# Shaping a minibinder against a bacterial thioesterase

The site on this bacterial thioesterase family protein poses a problem of mixed chemistry. Greasy side chains lie among charged and polar ones, spread over strands, helices and loops. A binder has to cover nonpolar surface without stripping water from polar groups that it cannot partner.

Target sequence: MPRRQIPSDWLDGNGHVNESRYLQLFSEATGVLERYIGIDADHRCNIGSYFTVETHLFHLRELCVGEWVEVVTQILGTDEKRLHLFHVLTRDGDEKPAAMGEQMLLHVNARSRRSGPVPEHIREGLLMLARLHANLPRPAQAGASIGLR

Starting binder, 92 residues: GRRVERLRIRYDEDEGVITVEYETETDDDGRRRRSLRIRVNLEDLDPEREARAMQRALRELKKYLSESALAVVFLFFNQALARFGFRLRRLR

Co-folded model of the target and the binder:
């Protein structure tokens, strides 16, 4: 995912970047991954879309306006209808994460509104990316119960 | 040290339950963990009833969650309802 600069309109009334903006950044990173594997507007309209069924958010550091940030997304696992993602948000020049987000996504059919499999070509793309991502270290926070630091 | 805030929201499809877990750390009192369970009917042909239950849950969560964390729960609930063509009204 390309780097982004924190815009001034993301400050809340207290001068802090709202935690929902962290989720917005993670959602944008998920969108990039989805488009890469072929889940675009036409797929969402005609076939289905991924629906978040679990979110685990770790807020570690404040974001400031004008900071450059990057989200690195790792596929931790996938099956015919589920996609397990881990996002790490870092600020430019800082080795420590500002936030992390772990998500389980479930593919929901556009017509039936029931969970169901992605088409085979999407499934194949996900498996290929998951294999590539398996070369990366698994984040220590992945799958952990709440509160481990 | 830095404060750590964690929020976990999970929808269990088999039980029809949304769980919200929230943890904060304070310098004086140590860690505080809260957990609320909200039942969502999986055979829900009545999304208005589920939307009302979610609104009640948001009002209760407001007593315990930061405004930031509450916004995350609100977005999660709206995503769940959007599959049935419904949206929650914003609090207040």
């Amino acid at each position: 995912m390309p780097r982004r600069q924190i815009p001034s309109d993301w400050l809340d009334g207290n001068g802090h970047v709202n935690e929902s903006r962290y989720l917005q950044l993670f959602s944008e990173a998920t969108g990039v991954l989805e488009r890469y594997i072929g889940i675009d507007a036409d797929h969402r309209c005609n076939i289905g879309s991924y629906f978040t069924v679990e979110t685990h958010l770790f807020h570690l550091r404040e974001l400031c306006v004008g900071e450059w940030v990057e989200v690195v997304t790792q596929i931790l696992g996938t099956d015919e209808k589920r996609l397990h993602l881990f996002h790490v948000l870092t600020r430019d020049g800082d080795e420590k994460p500002a936030a992390m987000g772990e998500q389980m996504l479930l593919h929901v059919n556009a017509r039936s509104r029931r969970s169901g499999p992605v088409p085979e070509h999407i499934r194949e793309g996900l498996l290929m990316l998951a294999r590539l991502h398996a070369n990366l270290p698994r984040p220590a926070q992945a799958g952990a119960s709440i509160g481990l630091r | 040290g830095r404060r750590v805030e964690r929020l976990r929201i999970r929808y269990d499809e088999d039980e029809g339950v949304i769980t919200v877990e929230y943890e904060t750390e304070t310098d004086d009192d140590g860690r505080r963990r809260r957990s609320l369970r909200i039942r969502v009917n999986l055979e829900d042909l009545d999304p208005e009833r589920e939307a009302r239950a979610m609104q009640r849950a948001l009002r209760e969560l407001k007593k315990y969650l930061s405004e930031s964390a509450l916004a995350v729960v609100f977005l999660f609930f709206n995503q769940a309802l959007a599959r049935f063509g419904f949206r929650l009204r914003r609090l207040r």

All structures and binding changes described here come from computational prediction, and none has been observed in an experiment.

At the start, the binder's first strand pairs with the target strand through target Val53, Thr55 and Leu57. Its second helix touches target Glu19 and Phe51 to Val53. Each trial mutates the binder and is compared with the current lead, the best design so far.

## Trial 1

Does Arg83→Leu make the binder–target association less stable?

Prediction: No, stability is about the same. In the second helix, Arg83 rests against target Phe51, and its backbone hydrogen-bonds to target Arg113. Leucine keeps the Phe51 contact without that bond, suggesting that nonpolar packing suffices in this design. The starting binder remains the current lead.

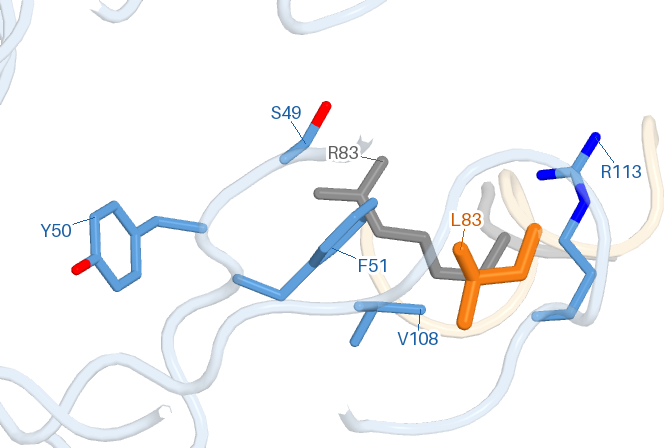
Binder Arg83→Leu near target Phe51 and Arg113, with the old side chain gray, the new one orange and target residues blue. In every panel, a dashed line is a polar contact in that particular model; a bond that most other predictions lack is treated as absent in the text.

## Trial 2

Is the Phe76→Leu variant going to bind the target worse?

Prediction: Yes, worse. Phe76, in the second helix, lies against target Thr52 and Val53. With leucine, the complex cannot be modelled reliably. Both side chains are hydrophobic, so the ring's size or flat shape probably matters. Phe76 stays.

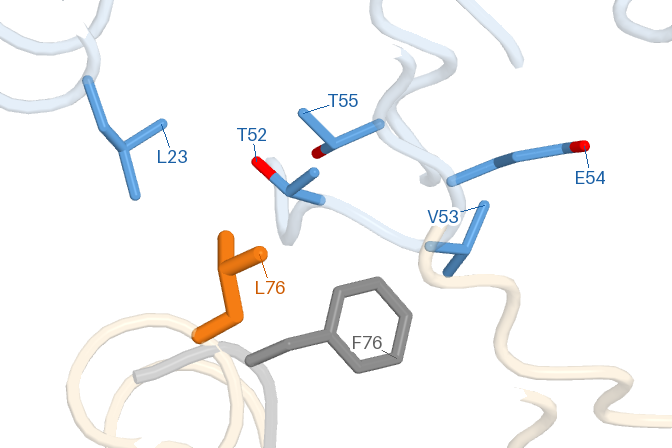
Binder Phe76→Leu beside target Thr52, Val53 and Thr55.

## Trial 3

Does Glu23→Lys improve binding to the target?

Prediction: No, it is roughly neutral. Glu23, on the second strand, has no lasting contact with the target. Lysine reaches target Ile146, while binder Glu21 and Arg37 pick up target Leu148. These additions along the target's C-terminal tail appear to count for little, and the mutation is dropped.

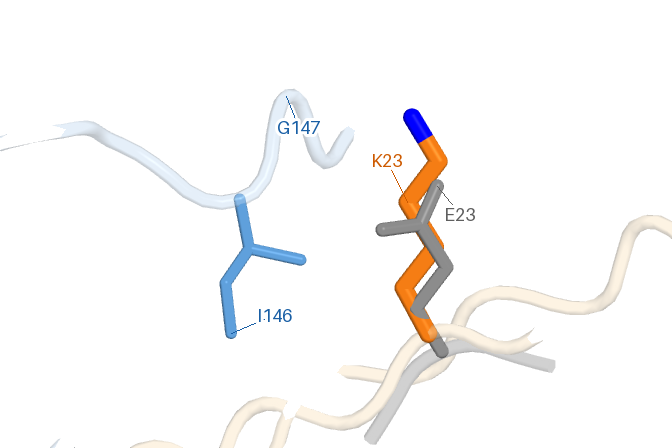
Binder Glu23→Lys near target Ile146 and Gly147.

## Trial 4

Does Arg6→Thr/Ala71→Tyr/Phe76→Leu make the association less stable?

Prediction: Yes, it becomes less stable. Beforehand, Arg6 on the first strand covers target Phe58, and Ala71 in the second helix only grazes target Asn18 and Ser20. The variant has no dependable binding geometry. Leu76 was unfavorable alone and could account for this, leaving the other mutations unjudged. The current lead is unchanged.

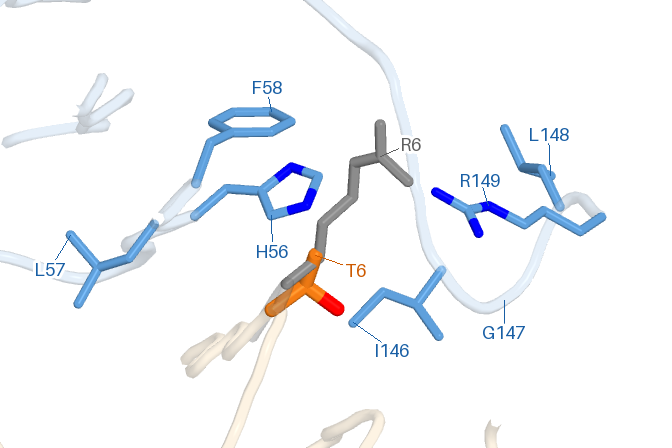
Binder Arg6→Thr near target His56, Phe58 and Arg149.

## Trial 5

Is the Val4→Ile/Arg33→Asp/Gln79→Asp variant going to bind worse?

Prediction: Yes, worse, and its placement is uncertain. Strand residues Val4 and Arg33 have no steady target partners, whereas helical Gln79 touches target Phe51 and Thr52 and hydrogen-bonds to the Thr52 backbone. Aspartate is shorter, charged and cannot donate a side-chain hydrogen bond, making it a plausible but unproven cause. None of these is kept.

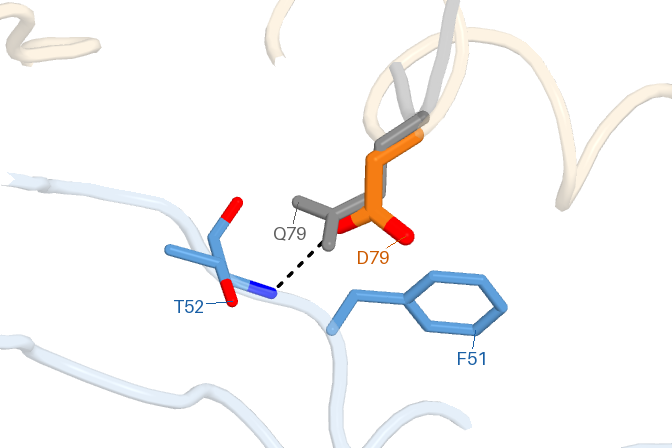
Binder Gln79→Asp beside target Phe51 and Thr52.

## Trial 6

Does Arg2→Leu/Arg6→Tyr/Ile9→Tyr improve binding?

Prediction: No, it makes binding worse. Arg2 lies in a loop without stable target contacts, Arg6 rests on target Phe58, and Ile9 pairs with the backbone of target Thr55. No convincing complex emerges. The bulky tyrosines may crowd the paired strands, but the effects cannot be separated. The set is discarded.

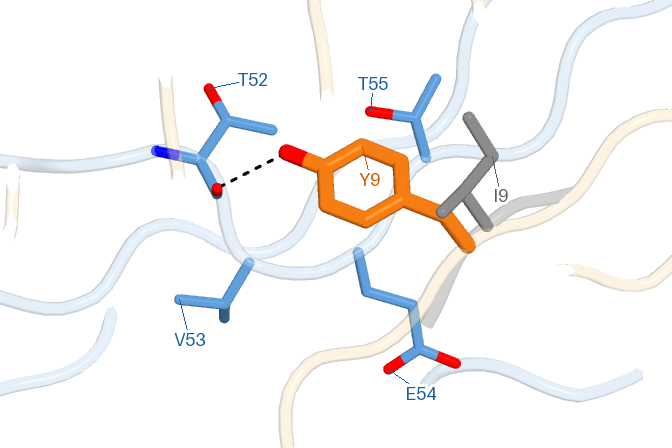
Binder Ile9→Tyr alongside target Thr52 to Thr55.

## Trial 7

Does Val4→Tyr/Phe76→Tyr/Arg83→Pro make the association less stable?

Prediction: Yes, stability falls, and the binding mode is unresolved. Val4 has no regular target partner, but the other mutations alter helical contacts. Tyr76 adds a hydroxyl where phenylalanine meets target Thr52 and Val53. Pro83, replacing the arginine against target Phe51, removes a backbone NH and may distort the helix. Either could be responsible, and the current lead stands.

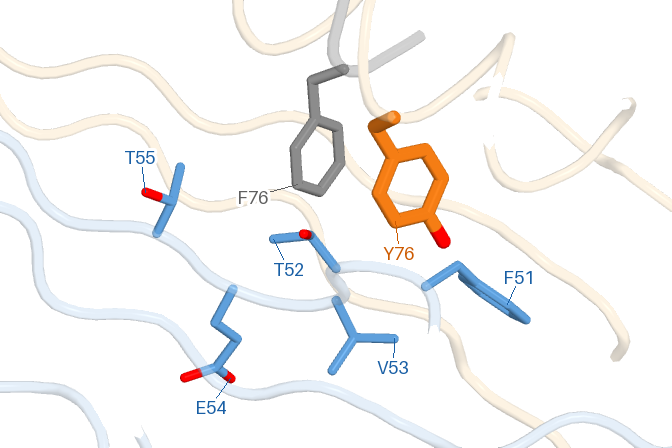
Binder Phe76→Tyr near target Phe51, Thr52 and Val53.

## Trial 8

Is the Arg2→Ala/Glu5→Asp/Arg31→Tyr variant going to bind worse?

Prediction: No, about equally. Position 2 stays clear of the target. On the first strand, Glu5 brushes target Leu57 to His59, and the shorter aspartate brushes only Phe58. On the third strand, Tyr31 gives up arginine's faint contact with target Leu148. Binder Ser68 gains a hydrogen bond to target Glu19 and binder Phe76 reaches target Thr55, without net benefit. The mutations, apparently peripheral here, are not retained.

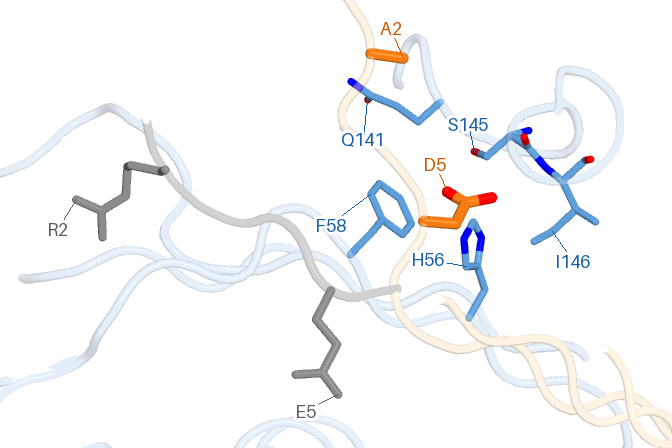
Binder Glu5→Asp and Arg2→Ala with target His56, Phe58 and Gln141, the old binder superimposed on the new pose.

## Trial 9

Does Arg6→Leu/Arg8→His/Arg33→Ser improve binding?

Prediction: No, binding is worse. On the first strand, Arg6 contacts target Phe58, while Arg8 leans on target His56 and forms a salt bridge with target Glu54. Arg33 has no steady partner. The variant cannot be placed with confidence. Mostly uncharged histidine would forfeit the salt bridge, though this trial cannot single it out. The current lead is retained.

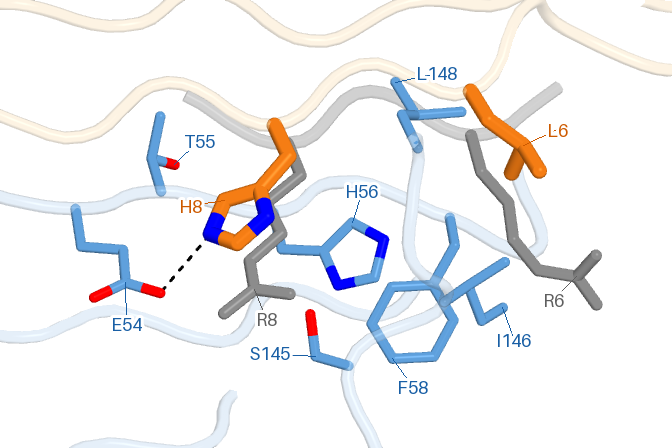
Binder Arg8→His and Arg6→Leu near target Glu54, His56 and Phe58.

## Trial 10

Does Arg6→Glu make the association less stable?

Prediction: No, it becomes much more stable. Glutamate preserves arginine's packing on target Phe58, adds target Ile146 and forms a salt bridge with target Arg149. Elsewhere, binder Arg33 meets target Gly147 and binder Arg83 leaves target Phe51.

The likely explanation is charge: an acid complements the arginine-tipped tail that a positive side chain would repel. The uncharged residues tried here, all within unfavorable combinations, could not offer this pairing. This variant becomes the current lead.

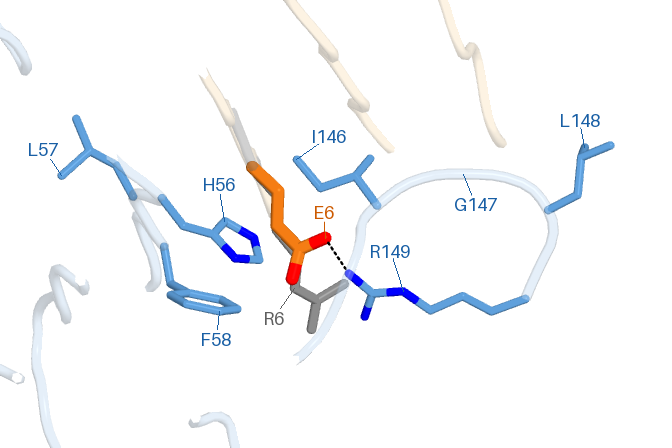
Binder Arg6→Glu among target Phe58, Ile146 and Arg149.

## Trial 11

Is the Arg8→His/Val72→Asp/Ala80→Gln variant going to bind worse?

Prediction: No, better. His8 replaces the salt bridge to target Glu54 with a hydrogen bond and still touches target His56. In the second helix, Val72 had packed against target Ser20 and Leu57. Asp72 keeps Leu57 and hydrogen-bonds to target His59 and the backbone of target Tyr22 and Leu23. Gln80 trades alanine's contact with target Phe51 for a hydrogen bond to the target Thr52 backbone.

The binder shifts, so that its Glu6 bonds to target His56 and some tail contacts disappear. Backbone NH groups near the start of a helix are good partners for aspartate, which may explain the gain, but no mutation is isolated. All three enter the current lead.

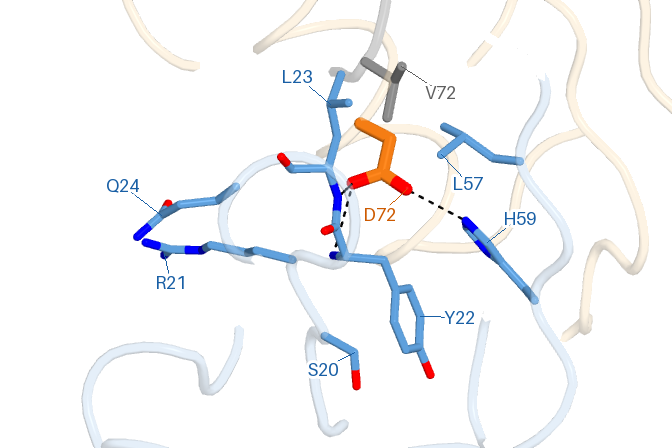
Binder Val72→Asp near target Tyr22, Leu23, Leu57 and His59.

## Trial 12

Does Glu5→Gln/Tyr11→Leu/Leu75→Ala improve binding?

Prediction: No, it changes little. Gln5 and Leu11 retain their backbone pairing with target His59 and Val53, respectively, as suits bonds that need no particular side chain. Gln5 also packs against His59, and binder Val4 reaches target Leu60. In the helix, Ala75 keeps target Leu23 but loses target Gln24. Small gains and losses may cancel, and the set is not adopted.

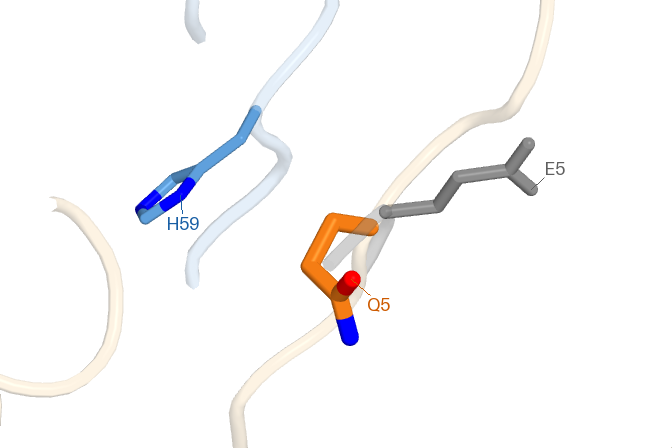
Binder Glu5→Gln beside target His59.

## Trial 13

Does Leu7→Val/Tyr11→Arg/Gln79→His make the association less stable?

Prediction: Yes, far less stable, with no trustworthy model of the complex. In the current lead, Leu7 pairs with and packs against target Leu57, Tyr11 pairs with target Val53, and Gln79 now hydrogen-bonds to target Ser27. Shorter valine might weaken the packing, and rigid histidine might miss the serine, but the cause remains open. The current lead holds.

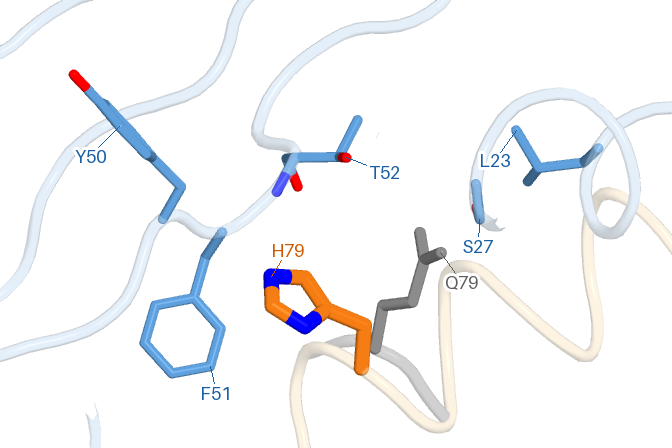
Binder Gln79→His near target Ser27, Phe51 and Thr52, with the variant superimposed on the earlier design's pose.

## Trial 14

Is the Glu67→Pro/Phe76→Trp/Ala82→Pro variant going to bind worse?

Prediction: Yes, much worse. These mutations all fall in the second helix, where Glu67 touches target Glu19, Phe76 covers target Thr52, Val53 and Thr55, and Ala82 skims target Phe51. No reliable arrangement is found for the variant. Tryptophan may be too large, or a proline may disrupt the helix. The mutations are left behind.

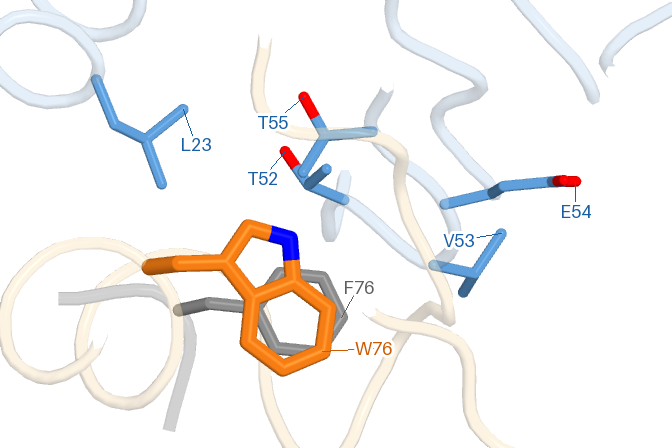
Binder Phe76→Trp near target Thr52, Val53 and Thr55, with the variant overlaid on the earlier design's pose.

## Trial 15

Does Val4→Arg/Ala71→His/Leu75→Phe improve binding?

Prediction: Yes. Arg4, like valine, makes only glancing contact around target His59. His71 extends alanine's contact with target Glu19 to target Arg21, and Phe75 extends leucine's coverage of target Leu23 and Gln24 to Ser27. Binder Glu5 gains packing on target His59, while the backbone of binder Arg83 loses its bond to target Arg113.

The larger rings probably fill the space against the target's helix and adjoining loop more completely, although the credit belongs to the set. This variant is now the current lead.

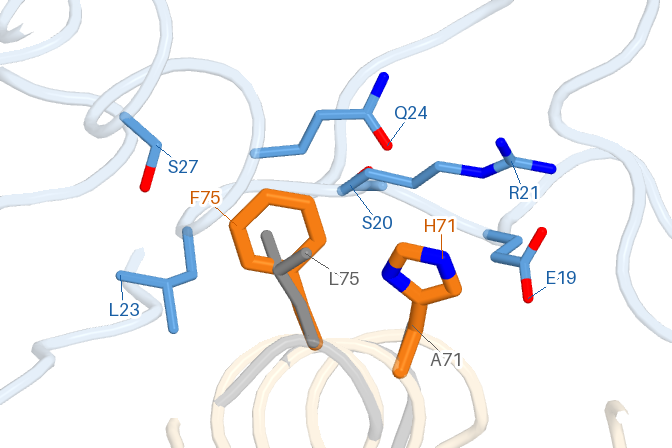
Binder Leu75→Phe and Ala71→His against target Glu19, Arg21, Leu23, Gln24 and Ser27.

## Trial 16

Does Arg3→Tyr/Val40→Ile/Arg83→Asn make the association less stable?

Prediction: No, stability is similar. Loop residue Arg3 hardly reaches the target, whereas tyrosine packs against target Phe58, Leu60, Met100 and Gln141 and hydrogen-bonds to Gln141. Binder Arg4 also engages target His59 and Glu62. Position 40 stays out of contact. Asn83 still touches target Phe51 but loses the bond from arginine's side chain to the target Arg113 backbone. Gains and losses may balance, and the current lead is unchanged.

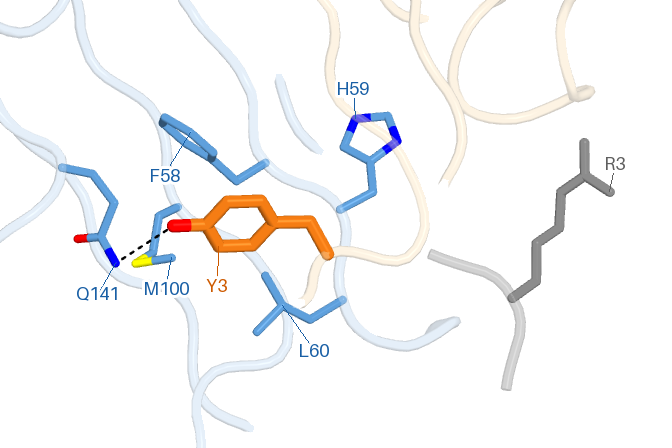
Binder Arg3→Tyr among target Phe58, Leu60, Met100 and Gln141, the old binder superimposed on the new pose.

## Trial 17

Is the Asp44→Gly/Glu67→Pro/Arg89→Leu variant going to bind worse?

Prediction: No, about equally. Loop positions 44 and 89 make no steady target contacts before or after. Pro67 removes a negative charge near target Glu19 and packs against it and target Asn18, but binder Arg90 loses its salt bridge to Glu19. Proline is often tolerated at the start of a helix, and its tolerance here points to Trp76 or Pro82 in trial 14. The set is not carried forward.

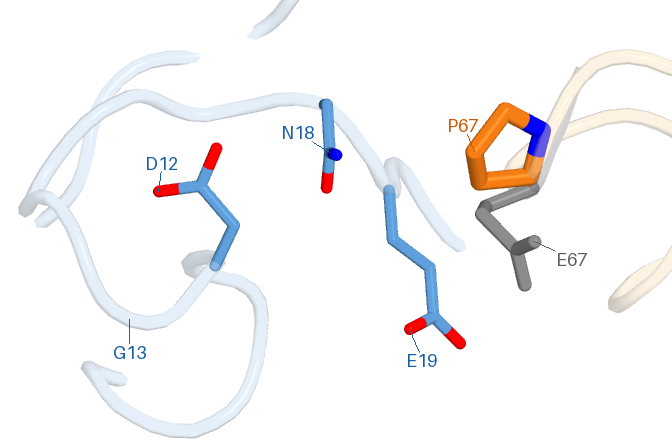
Binder Glu67→Pro beside target Asn18 and Glu19.

## Trial 18

Does Arg83→Asn improve binding?

Prediction: No, it makes binding much worse. Asparagine keeps target Phe51 but loses the hydrogen bond to the target Arg113 backbone. Binder Phe76 also moves off target Thr52 and Val53 toward target Leu23, so Arg83 may help seat the helix.

Leucine was tolerated in the starting design, perhaps because it packs well and favors helices more than asparagine does. The neutral prediction in trial 16 suggests compensation by the accompanying mutations, most plausibly Tyr3. Arg83 stays.

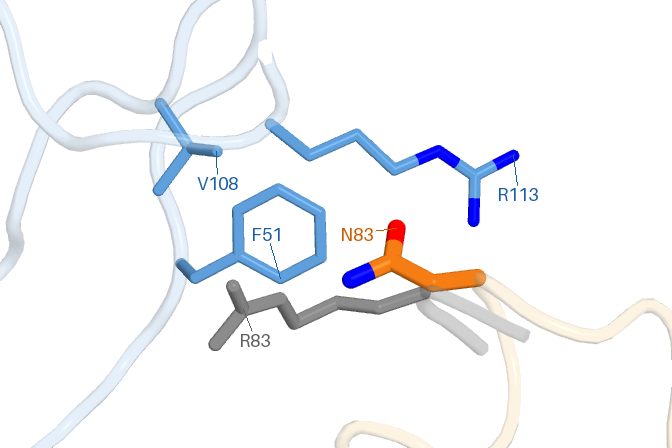
Binder Arg83→Asn near target Phe51, Val108 and Arg113.

## The best design and what the target wants

The best design comes from trial 15 and carries Val4→Arg/Arg6→Glu/Arg8→His/Ala71→His/Val72→Asp/Leu75→Phe/Ala80→Gln. It has a confidently modelled interface and is predicted to bind far better than the start.

Final binder: GRRREELHIRYDEDEGVITVEYETETDDDGRRRRSLRIRVNLEDLDPEREARAMQRALRELKKYLSESALHDVFFFFNQQLARFGFRLRRLR

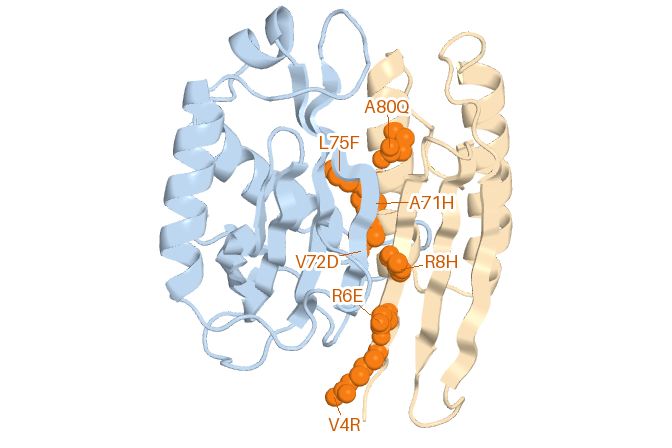
The final complex, with the target pale blue, the binder pale orange and side chains that differ from the start as orange spheres.

The predictions favor a binder strand whose residues 5, 7, 9 and 11 pair with the backbone of target His59, Leu57, Thr55 and Val53. Between them, polar His8 and positive Arg10 suit target Glu54. Glutamate at binder position 6 gives the clearest single gain, although the final model shows it with target His56 and Phe58 rather than Arg149.

On the binder's helix, the predictions favor Phe76 against target Thr52, Val53 and Thr55, and Arg83 reaching target Phe51 and Arg113. Gln79 supplies a hydrogen bond to target Ser27. Backbone-bonding Asp72 and Gln80, and the rings of His71 and Phe75, have support only as parts of combinations.

The predictions argue against restoring arginine at binder position 6, shrinking Phe76 to leucine, or placing asparagine alone at 83. More tentatively, they disfavor larger rings at 76, replacing Gln79, and proline late in the helix. Added contacts at the rim do not by themselves ensure better predicted binding.